The RloB-like protein from Streptosporangium canum poses a twofold chemical problem. An exposed strand edge offers backbone hydrogen bonds, while the neighboring helices present greasy side chains bordered by charges. A binder has to pair with one surface and fit the other without stranding polar groups away from water.

Target sequence: MRQVQEITESSKGDHLSVVREAVSRVSNEYDAVWCVLDTELDETLTAAMLREARRGPVEIGLSTPCFEFWLILHHVDCARPFQSAEDAKRKLREIVPSWSESNTRFADFADGIDAACRRAQKLSPDSGEPLKNPSTGVRQLVARLQSGSEAR

Starting binder, a 68-residue minibinder: MNLKQIIAFPLLFVGPLKVYRIKRLPDGRLRVDVRSAYNPLAETEEERYAGPRTFRFIFDDKTLEISQ

Predicted complex (target, then binder):
Amino acid sequence: MRQVQEITESSKGDHLSVVREAVSRVSNEYDAVWCVLDTELDETLTAAMLREARRGPVEIGLSTPCFEFWLILHHVDCARPFQSAEDAKRKLREIVPSWSESNTRFADFADGIDAACRRAQKLSPDSGEPLKNPSTGVRQLVARLQSGSEAR
Amino acid sequence: MNLKQIIAFPLLFVGPLKVYRIKRLPDGRLRVDVRSAYNPLAETEEERYAGPRTFRFIFDDKTLEISQ
């Protein structure tokens, strides 16, 4: 099973080209640049993405197996290994029956952001093991966005 | 709604390949540009898959508002 229009959105060559483009367009116009990408349980791809990001001041928020694990953590604790990104998407649909890749509603997740951050940190405190199954580094982007705010 | 919920809004827009570009504006608001393979806010299939798009969110953390 592939994601919605997934051939163009989830090919592994696309992952690397996204990171390369982000690195090539780094400028002083921005305070931070973050790539948010799936590992898909692929060690070679993950190592390549990290190596490419180190060529510029680009941050990477990786989720194993995929971004939908970050969404799962908005609702439940979950530490069981997934067999694939599709396995994680099936779990998310069980939790949020109306969810799909083309129908991700803010209202379904907004109240869970604090819990998601706590759960993600508990599973991978420093995000140093991006292939840990499961894990997500997206909470670090949340922290970056919060630190970018001037209002308190 | 609280500040963390507001700034997390762009992080809920799903797609396997996203790039976030973050800038604090001179007036204190936070601008987040999200480049995504598809438009998760689209109401039609045609609009959703028209190609890579950049979405801009501007957060006013004093009023707790989001604009585009």
């Amino acid at each position: 099973m592939r994601q919605v229009q997934e051939i163009t959105e989830s090919s592994k060559g696309d992952h690397l080209s996204v990171v390369r483009e982000a690195v090539s367009r780094v400028s002083n116009e921005y305070d931070a640049v973050w790539c948010v990408l799936d590992t898909e349980l692929d060690e070679t791809l993950t190592a390549a993405m990290l190596r490419e990001a180190r060529r510029g001041p680009v941050e990477i928020g990786l989720s194993t197996p995929c971004f939908e694990f970050w969404l799962i953590l908005h609702h439940v604790d979950c530490a069981r290994p997934f067999q694939s990104a599709e396995d994680a998407k099936r779990k998310l649909r069980e939790i949020v029956p109306s969810w799909s890749e083309s129908n991700t509603r803010f209202a379904d997740f907004a109240d869970g952001i604090d819990a998601a951050c706590r759960r993600a940190q508990k599973l991978s405190p420093d995000s140093g093991e991006p292939l840990k199954n499961p894990s997500t580094g997206v909470r670090q982007l949340v922290a970056r966005l919060q630190s970018g705010s001037e209002a308190r | 709604m609280n500040l963390k919920q507001i700034i997390a809004f762009p992080l809920l827009f799903v797609g396997p390949l996203k790039v976030y570009r973050i800038k604090r504006l001179p007036d204190g608001r936070l601008r987040v540009d999200v480049r995504s393979a598809y438009n998760p806010l689209a109401e039609t299939e045609e609009e959703r898959y028209a190609g890579p798009r950049t979405f801009r969110f501007i957060f006013d953390d004093k009023t707790l508002e989001i604009s585009q």

All structures and outcomes here are computed, so each shift in binding is a model's assessment of the interface rather than a measurement. Changes are always to the binder, and target residues are marked as such.

## R24L and L30R

R24 hydrogen-bonds through its backbone to target D31, and L30 rests on target L145 and G148. For binding, the pair is predicted to be neutral, and the starting design remains the running best. L24 keeps the backbone bond, which needs no particular side chain. R30 trades packing for a hydrogen bond to the target L145 backbone, perhaps an even exchange.

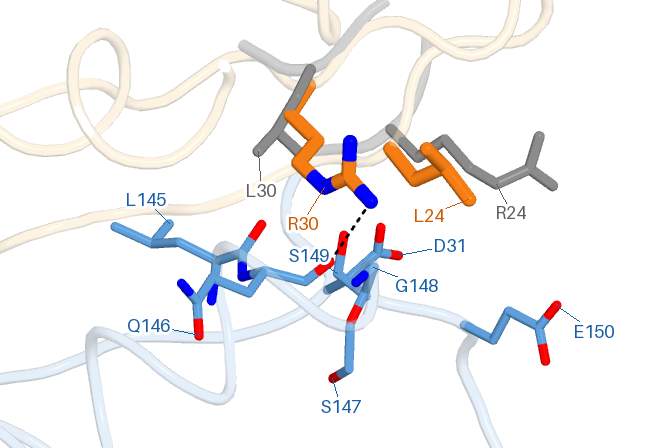
R24L and L30R near target D31, L145 and G148, with old side chains gray, new ones orange and target residues blue. These views use one predicted model apiece and draw its polar contacts as dashes; only those that persist from model to model count as bonds in the text.

## N2P, Q5R and Y38F

Q5 hydrogen-bonds to target A110 and D111, N2 grazes target D114, and Y38 has no stable partner. The variant's predicted binding is judged worse than the running best's, so it is dropped. None of the new residues holds a contact. Losing Q5's bonds may matter, as may proline's constraint just before the first helix.

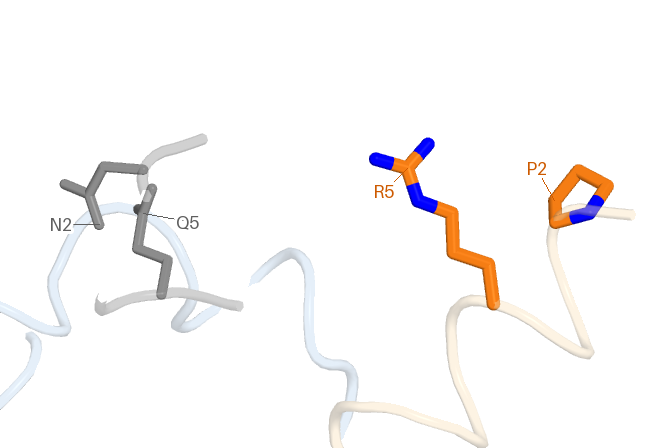
Q5R and N2P, with the old binder overlaid on the new pose and no target residue close enough to draw.

## Q5Y, G28N and K62F

Of these residues, only Q5 engages the target, at A110 and D111. Predicted affinity comes out even, leaving the running best in place. Y5 still bonds to target D111 and adds packing on target F106, so tyrosine plausibly substitutes for glutamine. N28 reaches target R152, while F62 finds no partner.

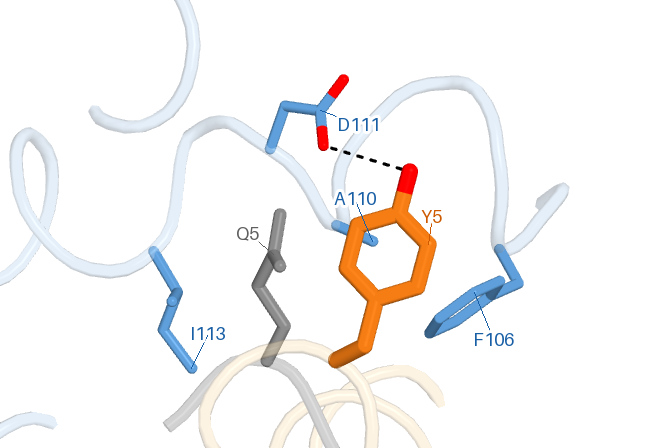
Q5Y beside target F106, A110, D111 and I113.

## V19L and R21K

In the binder's first strand, V19 brushes target A22 and its neighbors, while R21 lies against target Y30 and V33. The model suggests a looser binder, which is set aside. L19 packs on target E21 and A22, and K21 keeps arginine's partners. The contacts do not explain the loss, although leucine generally favors strands less than valine does.

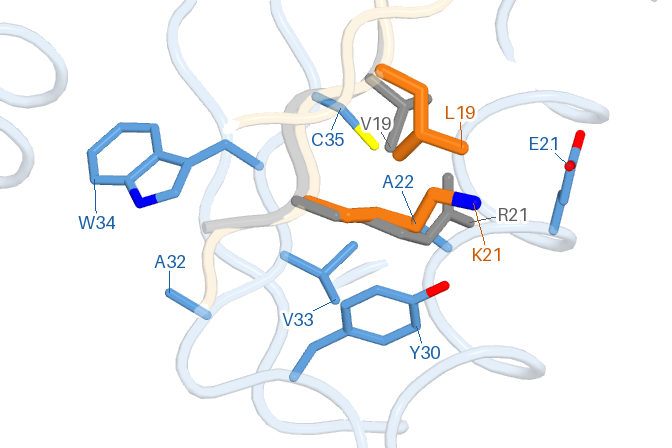
V19L and R21K near target E21, A22, Y30 and V33.

## Q5R, A8W and L11V

Along the first helix, Q5 bonds to target A110 and D111, A8 touches target I113, and L11 contacts target L141, V142 and L145. These changes preserve predicted binding but are not adopted. R5 loses the bonds and V11 retains only target L141, while W8 reaches target V142 and Q146. Added bulk at position 8 may offset the losses.

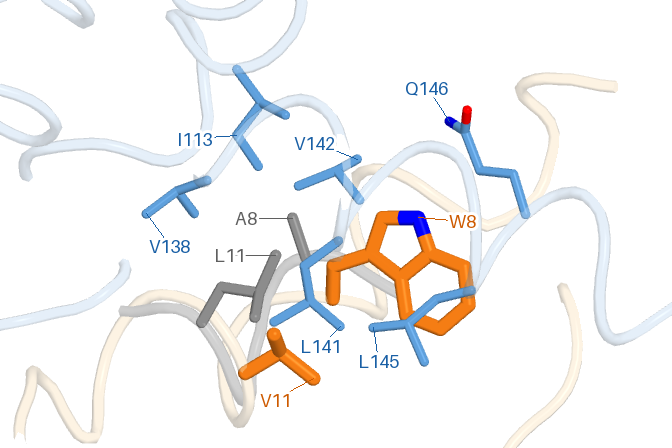
L11V and A8W near target I113, L141, V142 and Q146.

## K4H, I7L and K23N

K4 and K23 form salt bridges with target D114 and D31, respectively, and I7 sits on target L145 and Q146. The set is predicted to be detrimental and is discarded. L7 keeps the same partners, but H4 and N23 make only hydrogen bonds, to target D114 and the target E29 backbone. Lost charge pairing is a likely cost, together with reduced packing at position 4.

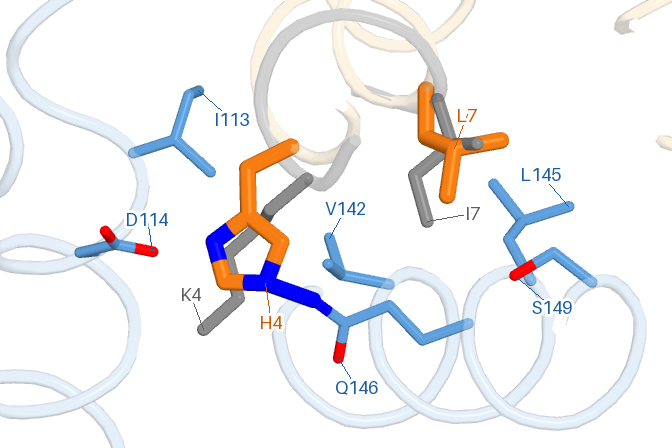
K4H and I7L near target D114, L145 and Q146.

## L12M and I22V

L12 nestles against target H74, F106 and F109. I22 pairs with the target backbone and touches target A32 and L145. Compared with the running best, modelled binding is worse, and neither change stays. Both positions keep their partners, and M12 adds target L71. Methionine's flexibility or valine's smaller volume might be responsible, but the contacts offer no clear cause.

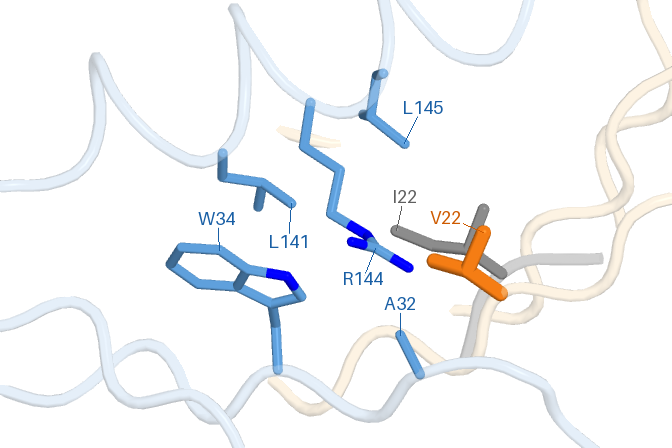
I22V beside target A32, W34 and L145.

## L11I and L30I

Both leucines touch target L145, with L11 also on target L141 and V142, and L30 on target G148. Predicted affinity comes out ahead, and this variant becomes the running best. I11 exchanges target L145 for F67, while I30 lies on target G148 and S149. Branching nearer the backbone may improve the fit without adding volume, though neither change can be credited alone.

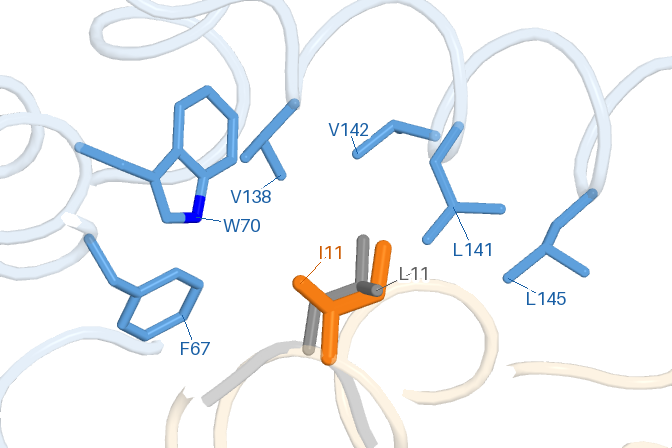
L11I among target F67, L141, V142 and L145.

## I11W, L17T and R35D

I11 contacts target F67, L141 and V142. L17 touches target H15 and L37 and pairs with the target V36 backbone, while R35 forms a salt bridge with target E21. The computed result is a far looser binder, which is rejected. The pose shifts, leaving W11 and T17 with only glancing contacts. D35 pairs with target R25 but sits near the like-charged target E21. Tryptophan may simply be too large for isoleucine's place.

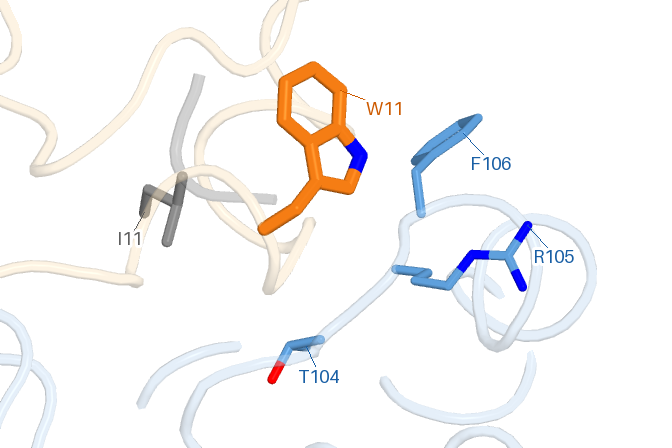
I11W near target T104, R105 and F106, with the old binder overlaid on the new pose.

## A8L, V14A and L41E

A8 touches target I113, whereas V14 and L41 have no lasting contacts in the running best. Together these changes tighten predicted binding, and all are carried forward. L8 spans target H74, F109 and I113, probably filling hydrophobic space that alanine leaves empty. A14 and E41 stay off the target, though they could contribute indirectly.

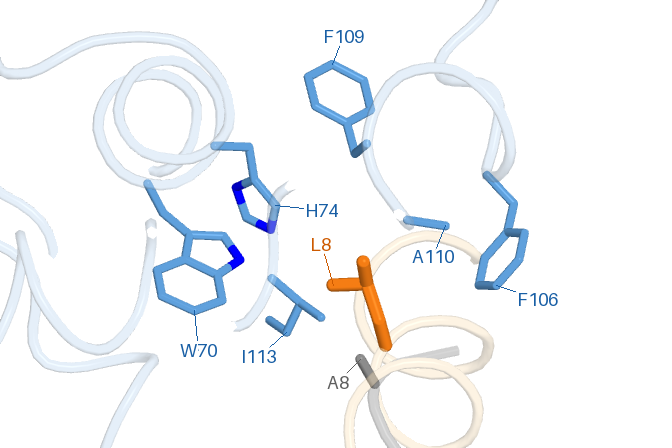
A8L among target H74, F109 and I113.

## L17D and K18S

L17 lies against target D14, H15, V18 and L37, and K18 pairs with the target V36 backbone. For binding, the pair is predicted to be beneficial, giving a new running best. D17 hydrogen-bonds to target H15, and both new residues make backbone bonds with target V36. Small polar side chains may suit this end of the strand.

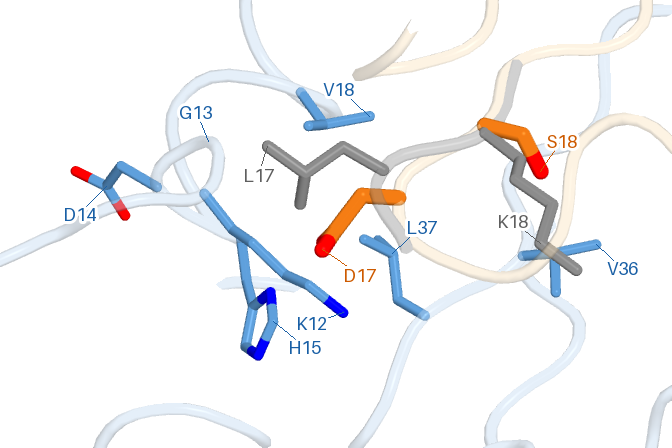
L17D and K18S near target H15, V36 and L37.

## G15L and Y49R

G15, in the loop before the first strand, skims target V36 and F67; Y49 has no steady contact. Predicted binding is judged far worse, so the running best stands. L15 gains packing on target F67 and T104, but L12 loses target T104, and R49 holds no contact. The loop may need glycine's backbone freedom, or Y49 may support the binder's fold.

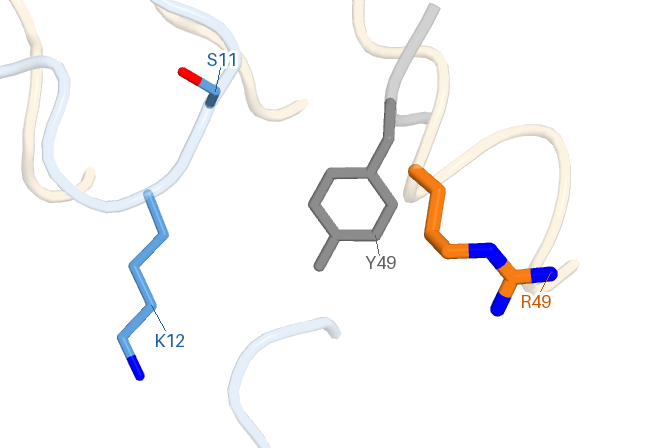
Y49R near target S11 and K12.

## I7V and L12R

I7 rests on target V142, L145 and Q146, and L12 on target T104, F106 and F109. Expected affinity falls far behind, and the variant is abandoned. The binder shifts, with V7 moving toward target W70 and V138 and R12 left without a partner. A charged side chain is probably costly to bury against the target's phenylalanines.

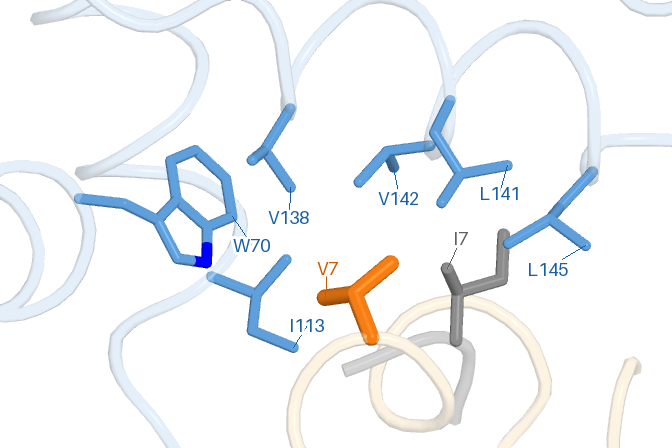
I7V near target W70, V138, L141 and V142, with the old binder overlaid on the new pose.

## D17S and D61H

D17 bonds to target H15 and V36, and D61 touches target S149. The model puts this binder on par with the running best, which is retained. S17 keeps only the backbone bond to target V36, and H61 bonds to the target L145 backbone. The bond to target H15 therefore looks dispensable, unless H61 compensates.

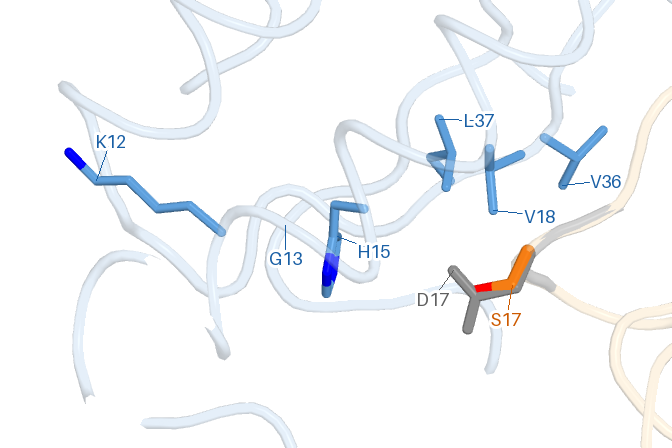
D17S beside target H15 and V36.

## L12F, K23L and Y49I

L12 sits on target T104, F106 and F109, K23 pairs with target D31, and Y49 lacks a target partner. These changes greatly loosen predicted binding and are not kept. F12 reaches target L71 and H74, while L8 loses target H74 and F109, which suggests crowding. L23 also forfeits the salt bridge, and I49 stays off the target, so the cause may be shared.

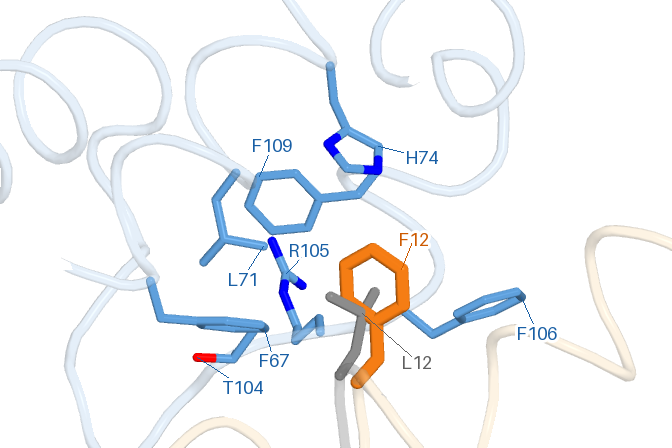
L12F among target L71, H74, F106 and F109.

## L8K and E45Q

L8 packs against target H74, F106, F109 and I113, while E45 only brushes target S102. The pair is predicted to be strongly detrimental and is dropped. K8 bonds to the target A110 backbone but gives up target H74 and F109, and Q45 behaves much like E45. Lysine's charge likely steers it out of the hydrophobic patch.

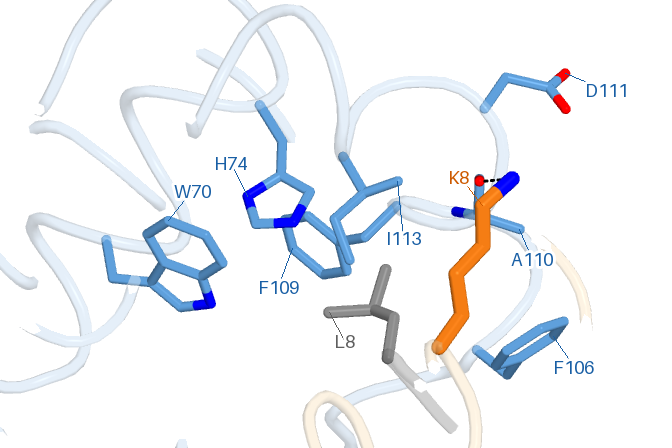
L8K near target H74, F109, A110 and I113.

## I11F and V32M

I11 contacts target F67, V138 and L141, and V32 lightly touches target L145. Modelled binding is judged worse, and the running best is unchanged. F11 swaps target F67 for V142, while M32 settles on target L145. As with tryptophan, an aromatic ring may fit position 11 poorly, though neither is tested alone.

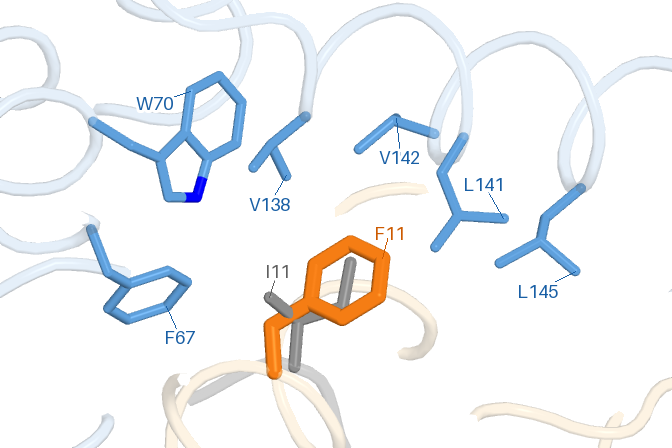
I11F near target F67, V138, L141 and V142.

## What the target wants

The best design overall carries A8L, L11I, V14A, L17D, K18S, L30I and L41E. It is predicted to bind far better than the start, with a confidently modelled interface.

Final binder: MNLKQIILFPILFAGPDSVYRIKRLPDGRIRVDVRSAYNPEAETEEERYAGPRTFRFIFDDKTLEISQ

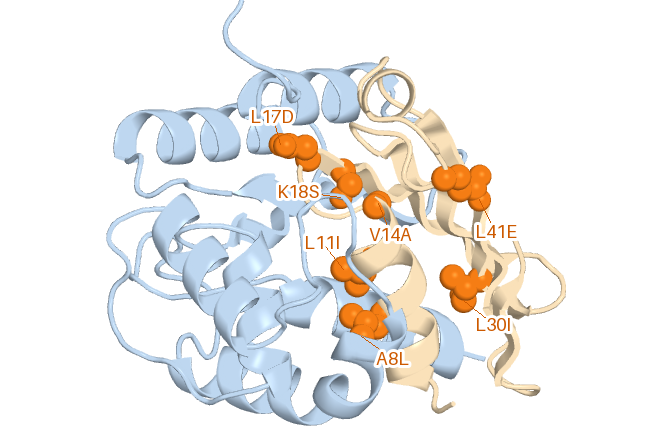
The final complex, with the target pale blue, the binder pale orange and side chains that differ from the start as orange spheres.

The predictions favor a helix with medium-sized aliphatic side chains: I7 on target V142 and L145, L8 and L12 on target F106 and F109, and I11 on target F67 and L141. Beside it, binder residues 17, 18, 20 and 22 pair with the target backbone from V36 to D31. Small polar residues appear to suit positions 17 and 18, and isoleucine suits position 30. At the margins, the predictions favor keeping K4 and K23 opposite target D114 and D31, while position 5 is more forgiving.

They argue against positive charge at positions 8 and 12, aromatic rings at 11 and 12, and replacing G15 or Y49. Because every variant combines changes, these preferences remain inferences, and extra contacts alone do not guarantee better predicted binding.